Substitutions in a minibinder against a DNA polymerase I exonuclease domain

The target was the 5'-3' exonuclease domain of thermostable DNA polymerase I from Thermus thermophilus.

Target sequence: RPEQWVDYRALAGDPSDNIPGVKGIGEKTAQRLIREWGSLENLFQHLDQVKPSLREKLQAGMEALALSRKLSQVHTDLPLEVDFG

Starting binder sequence: SEQTMKNAVRFMKEIARELREEGLREESRELRRIIRRFEREYKKVKGNERREKRVFRKTRRRVQRLLRKHRRKLSHDIIVLIRMLIGLLGFIAQ

A model of the two together, with the target as the first chain:
Amino acid sequence: RPEQWVDYRALAGDPSDNIPGVKGIGEKTAQRLIREWGSLENLFQHLDQVKPSLREKLQAGMEALALSRKLSQVHTDLPLEVDFG
Amino acid sequence: SEQTMKNAVRFMKEIARELREEGLREESRELRRIIRRFEREYKKVKGNERREKRVFRKTRRRVQRLLRKHRRKLSHDIIVLIRMLIGLLGFIAQ
Repeated sequence: RPEQWVDYRALAGDPSDNIPGVKGIGEKTAQRLIREWGSLENLFQHLDQVKPSLREKLQAGMEALALSRKLSQVHTDLPLEVDFG
Repeated sequence: SEQTMKNAVRFMKEIARELREEGLREESRELRRIIRRFEREYKKVKGNERREKRVFRKTRRRVQRLLRKHRRKLSHDIIVLIRMLIGLLGFIAQ
């Protein structure tokens, strides 16, 4: 889904488009989070079920996440290799 | 904790900035008032976990009211960020 792509890039970042992402969250973790929870909105409704170390990275990086999500809206193309299930 | 409060405040300020950028200056000011109240209330109870959680719950309710009041004017992207904030505040307040 296009919205999942936006949320994925907001987590993982994209250096080619100057999207910083969340410190400590790479492509594999971002893909798993979106596959598991469907969206950032739903992810943040279930923080109690997220590993504590990952939850800390999310909380510390929420400002960066908001900025990265905004930047990700500029591009709507989906890479064929990203599978959210 | 104080770091948890600071992380939430930074996120709220980013939302307020994006509201202003979209031309929703009154909504941005309203959120900034919530931020200032949150900071003041947290300062009074810093170190008392039970009272800190109460401050987070109050702030969550204020943000929920802001969302309900302005929902029709808010862009989808702002609504998503506000709902993420509400989720965060709810988790912290548990």

Nothing was measured in a laboratory: every structure and outcome was a computed prediction.

The first design put alanine in place of Phe11, in the binder's first helix, and the model predicted improved binding. Phenylalanine had rested against the target's Met62 and Ala66, whereas alanine touched only Met62. However, binder Asn7 now reached target Ala60, and binder Glu14 reached target Glu63 and Leu67, suggesting that removing the ring let the helix settle closer. Ala11 was carried forward.

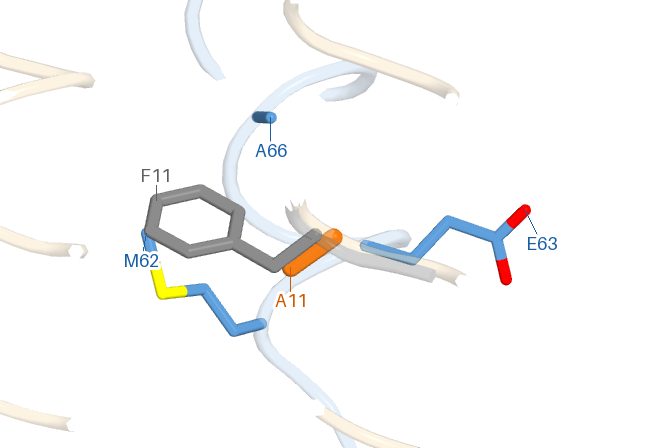
Alanine (orange) in place of Phe11 (gray), with target Met62, Glu63 and Ala66 in blue. Here and below, any dashes link polar atoms that lie close in one sampled model; only those that persist from model to model count as bonds in the text.

With arginine in place of His76, methionine in place of Leu85 and phenylalanine in place of Leu88, all in the fourth helix, the second design was predicted to perform worse than the best design so far. Arg76 formed salt bridges with target Glu3 and Glu41, where histidine had only grazed Glu3. Met85 leaned more fully on target Met62, and Phe88 kept leucine's partners. The binder's first helix lost contacts, including the salt bridge from Glu21 to target Lys70, although binder Glu22 took over that pairing. All three substitutions were dropped.

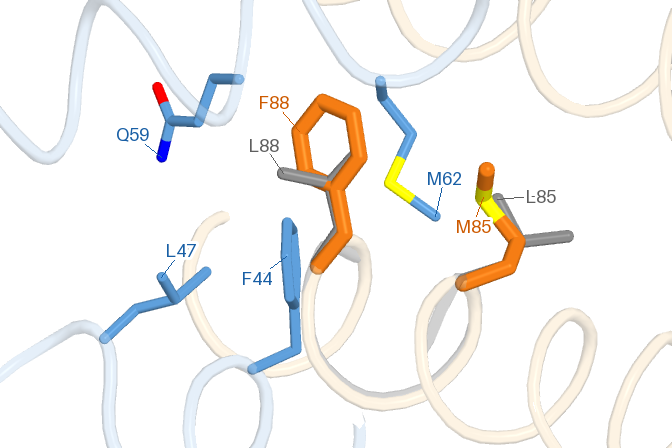
Phenylalanine in place of Leu88 and methionine in place of Leu85, with target Phe44, Leu47, Gln59 and Met62.

The third design carried only phenylalanine in place of Leu88 and, by prediction, plausibly bound worse. The ring touched target Phe44 as well as leucine's partners, Gln59 and Met62, but binder Glu14 no longer lay against target Glu63. Extra bulk here may have disturbed the fit of the first helix. Leu88 stayed.

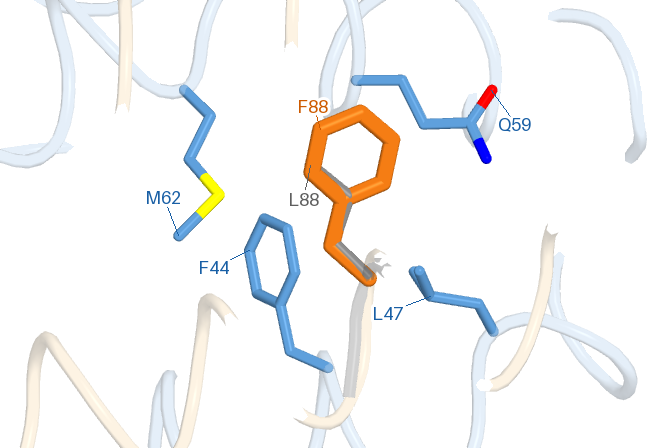
Phenylalanine in place of Leu88, with target Phe44, Leu47, Gln59 and Met62.

After receiving tyrosine in place of Ala11, lysine in place of Arg83 and leucine in place of Met84, the fourth design was expected to hold the target far more loosely. It could not be placed reliably, so its contacts offered no explanation. Previously, Ala11 had touched target Met62, while in the fourth helix Arg83 had paired with target Glu41 and Met84 had nestled among target Leu40, Phe44 and Leu65. The design was set aside.

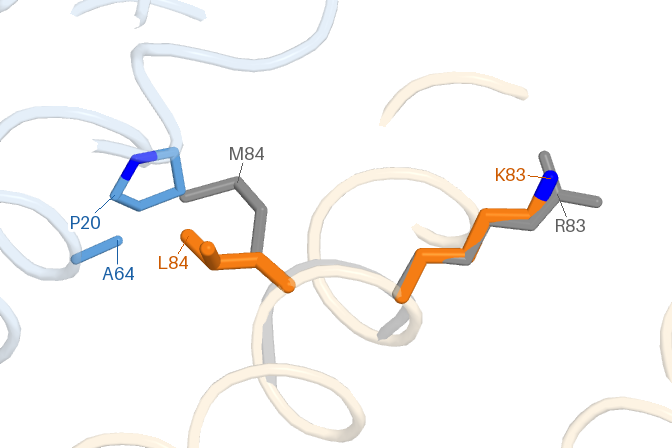
Leucine in place of Met84 and lysine in place of Arg83, with the earlier binder overlaid on the new pose beside target Pro20 and Ala64.

The fifth design had isoleucine in place of Glu14, tyrosine in place of Arg17 and isoleucine in place of Gly87, and its complex was modelled as far less tight. In the first helix, Glu14 had lain against target Glu63 and Leu67, and Arg17 had brushed Leu67. In the fourth, Gly87 had skimmed target Phe44 and Gln45, perhaps leaving little room for a branched side chain. The new arrangement was too uncertain to show a cause, and nothing was kept.

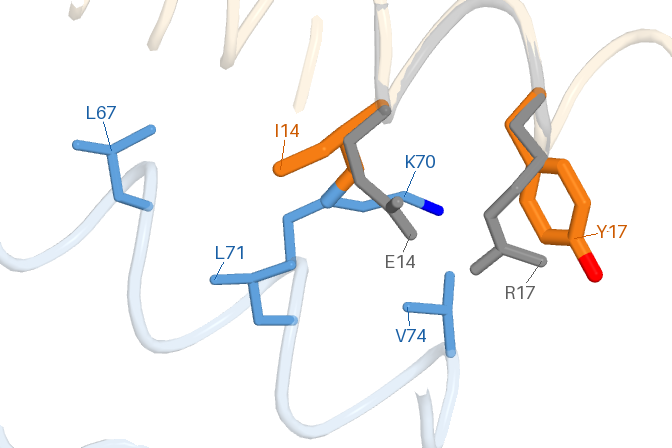
Isoleucine in place of Glu14 and tyrosine in place of Arg17, with the earlier binder overlaid on the new pose beside target Leu67, Lys70, Leu71 and Val74.

For the sixth design, with glutamine in place of Asp77, glutamate in place of Arg83 and histidine in place of Phe91, all in the fourth helix, the model predicted improved binding. Gln77 traded aspartate's salt bridge with target Arg69 for hydrogen bonds to that residue and the backbone of target Ala66, and lay along target Arg69, Lys70 and Gln73. Glu83 brought a like charge near target Glu41, and His91 lost touch with target Gln59. Glutamine's longer reach and hydrogen-donating amide may have outweighed those apparent costs, but its effect was not isolated. All three were carried forward.

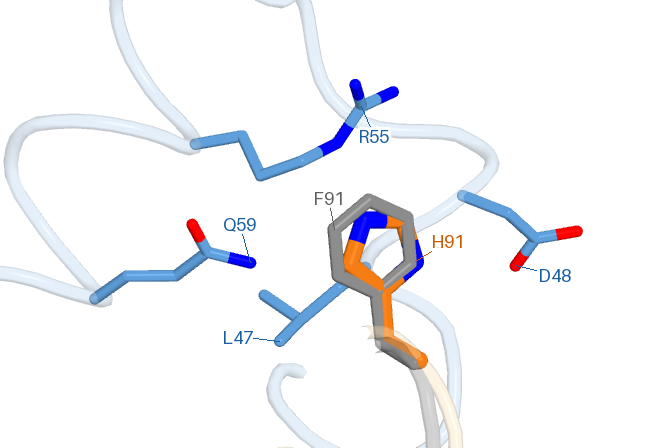
Histidine in place of Phe91, with target Leu47, Asp48, Arg55 and Gln59.

The seventh design, with tyrosine in place of Glu14, performed far worse in the prediction than the best design so far. Tyrosine removed a like charge near target Glu63 and spread across Glu63, Ala66 and Leu67. Yet binder Asn7 left target Ala60 and binder Arg10 lost its salt bridge to Glu63, while binder Arg17 and Glu18 formed new ones. The large ring probably shifted the helix, and Glu14 was retained.

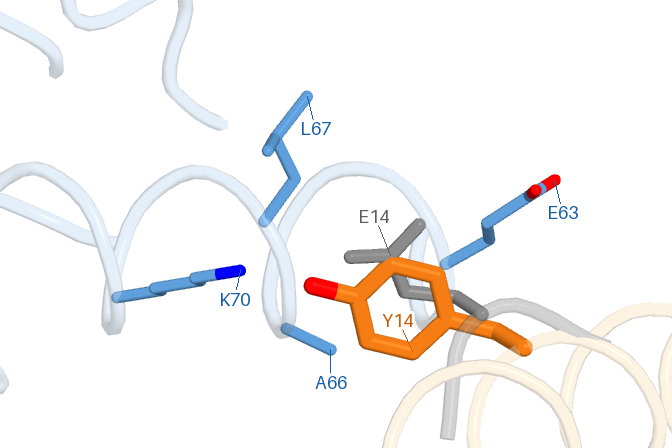
Tyrosine in place of Glu14, with target Glu63, Ala66, Leu67 and Lys70.

With arginine in place of Glu83, phenylalanine in place of His91 and asparagine in place of Ile92, the eighth design plausibly bound slightly better, according to the model. Arg83 restored the salt bridge to target Glu41, and Phe91 regained target Gln59. Asn92, near the end of the fourth helix, hydrogen-bonded to that same glutamine, which isoleucine had scarcely reached. Each change made chemical sense, though none could be credited alone. This became the best design so far.

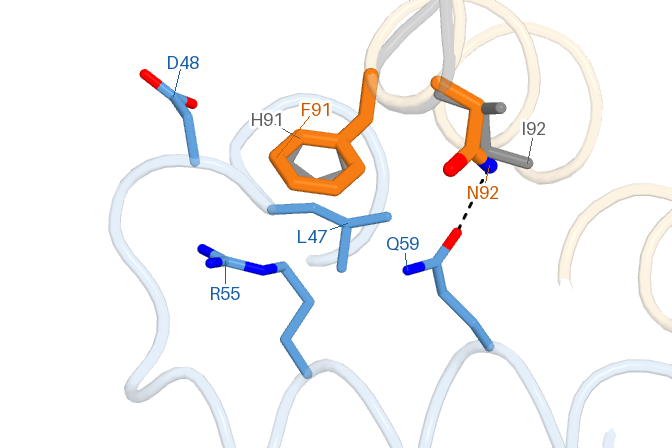
Phenylalanine in place of His91 and asparagine in place of Ile92, with target Leu47, Asp48, Arg55 and Gln59.

After alanine was put in place of Arg10 in the first helix, the ninth design was expected to hold on about as tightly. Alanine still touched target Glu63 but could not form arginine's salt bridge, suggesting that this charge pair contributed little. Arg10 stayed.

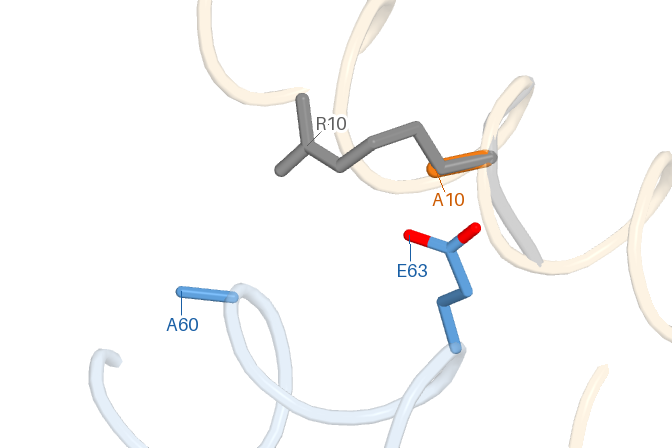
Alanine in place of Arg10, with target Ala60 and Glu63.

The tenth design combined glutamine in place of Glu18, isoleucine in place of Val80 and alanine in place of Leu85, and its complex was computed to be about as tight. Ile80 met target Arg69 as valine had, and position 85 remained at the fringe of target Met62. In the first helix, Gln18 gained a hydrogen bond to the backbone of target Ala66 while binder Gln77 lost its own, possibly an even exchange. None was kept.

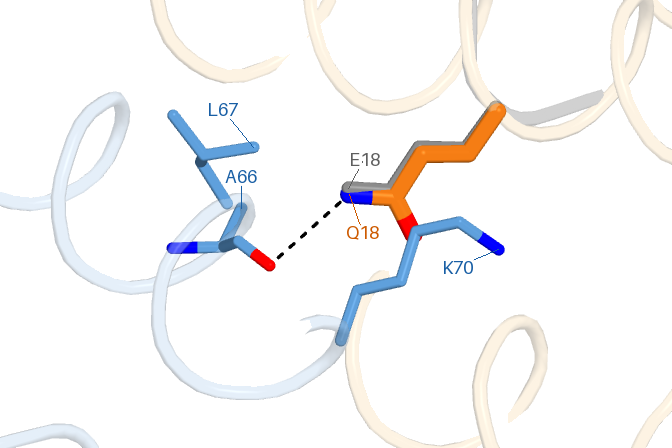
Glutamine in place of Glu18, with target Ala66, Leu67 and Lys70.

For tryptophan in place of Gln77, the eleventh design, the model predicted greatly impaired binding. The ring rested on target Ala66 and Arg69 but lost glutamine's hydrogen bonds to both, along with its contacts to target Lys70 and Gln73. This polar patch appeared to suit a slender amide better than a bulky aromatic group. Gln77 stayed.

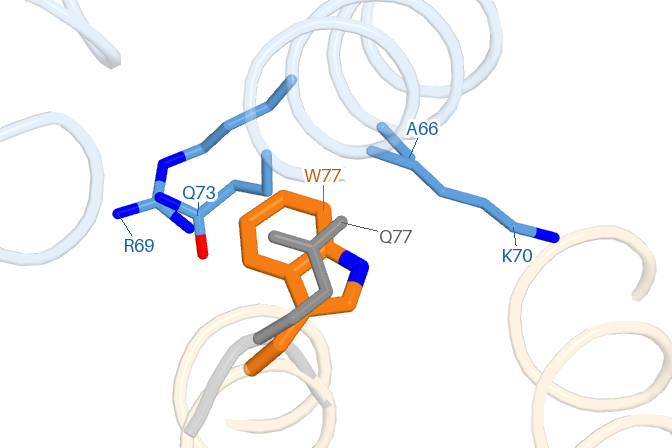
Tryptophan in place of Gln77, with target Ala66, Arg69, Lys70 and Gln73.

With leucine in place of Arg17, aspartate in place of Gln77 and valine in place of Met84, the twelfth design was predicted to perform far worse. Leu17 made no lasting contact, where arginine had grazed target Glu63. Asp77 reduced glutamine's network to a salt bridge with target Arg69. The shorter, branched Val84 gained target Glu41 and Met62 but lost Leu65. Either of the latter two changes could have mattered, and the design was dropped.

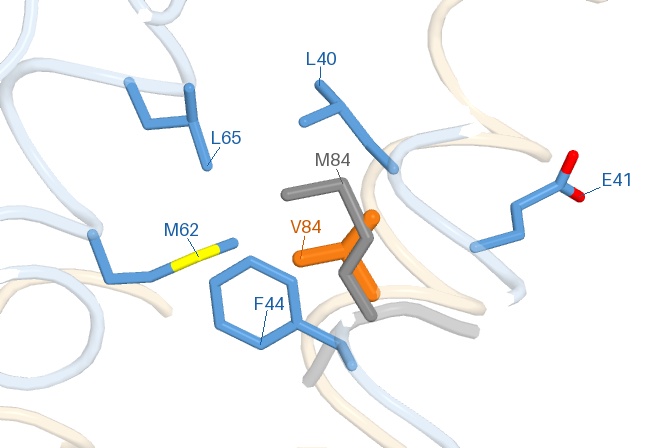
Valine in place of Met84, with target Leu40, Glu41, Phe44, Met62 and Leu65.

With lysine in place of Arg10, the thirteenth design plausibly bound about the same, as modelled. Like alanine, lysine touched target Glu63 without a salt bridge, again suggesting a tolerant position. It was not adopted.

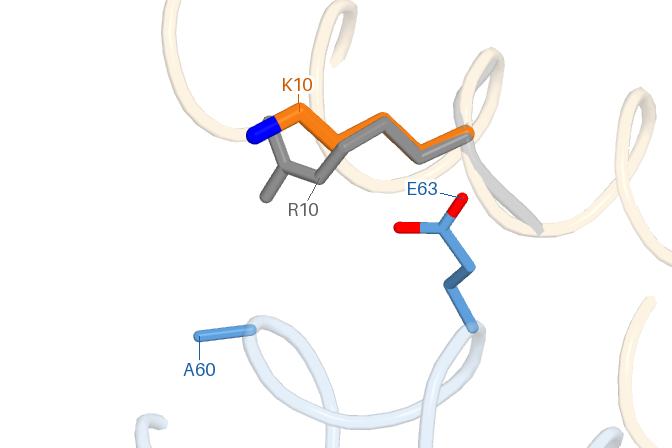
Lysine in place of Arg10, with target Ala60 and Glu63.

After receiving asparagine in place of Ala11, lysine in place of Arg83 and lysine in place of Phe91, the fourteenth design was expected to hold on far more loosely. No dependable arrangement emerged to explain why. Ala11 and Phe91 had offered nonpolar surfaces to target Met62 and Leu47 respectively, which polar replacements might serve poorly, and Arg83 had paired with target Glu41. The design was set aside.

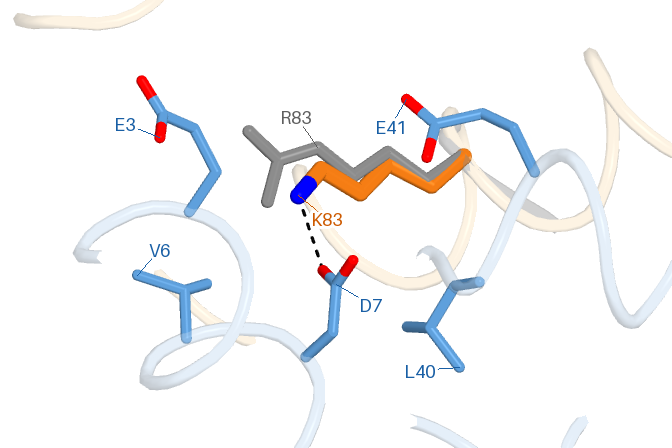
Lysine in place of Arg83, with the earlier binder overlaid on the new pose beside target Glu3, Val6, Asp7, Leu40 and Glu41.

The eighth design was the best overall, with a confidently modelled interface and far better predicted binding than the start. It differed from the start at Ala11, Gln77 and Asn92.

Final binder sequence: SEQTMKNAVRAMKEIARELREEGLREESRELRRIIRRFEREYKKVKGNERREKRVFRKTRRRVQRLLRKHRRKLSHQIIVLIRMLIGLLGFNAQ

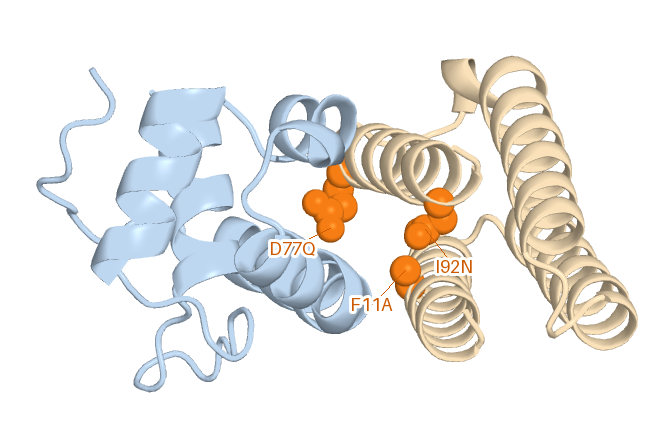
The whole final complex, with the target pale blue, the binder pale orange and the side chains that differ from the start as orange spheres.

Against this target, the predictions favored an interface carried by the binder's fourth helix and supported by its first. In the fourth, they favored a hydrogen-bonding glutamine at 77 for target Ala66 and Arg69, and nonpolar Met84, Leu88 and Phe91 across target Leu40, Phe44, Leu47, Met62 and Leu65. Positive Arg83 faced target Glu41 and polar Asn92 faced target Gln59, although binder positions 83, 84, 91 and 92 were only varied in combinations. In the first helix, they favored a small side chain at 11 and retaining glutamate at 14, while position 10 accepted arginine, lysine or alanine. They disfavored aromatic bulk at binder positions 11, 14, 77 and 88, even where it added contacts.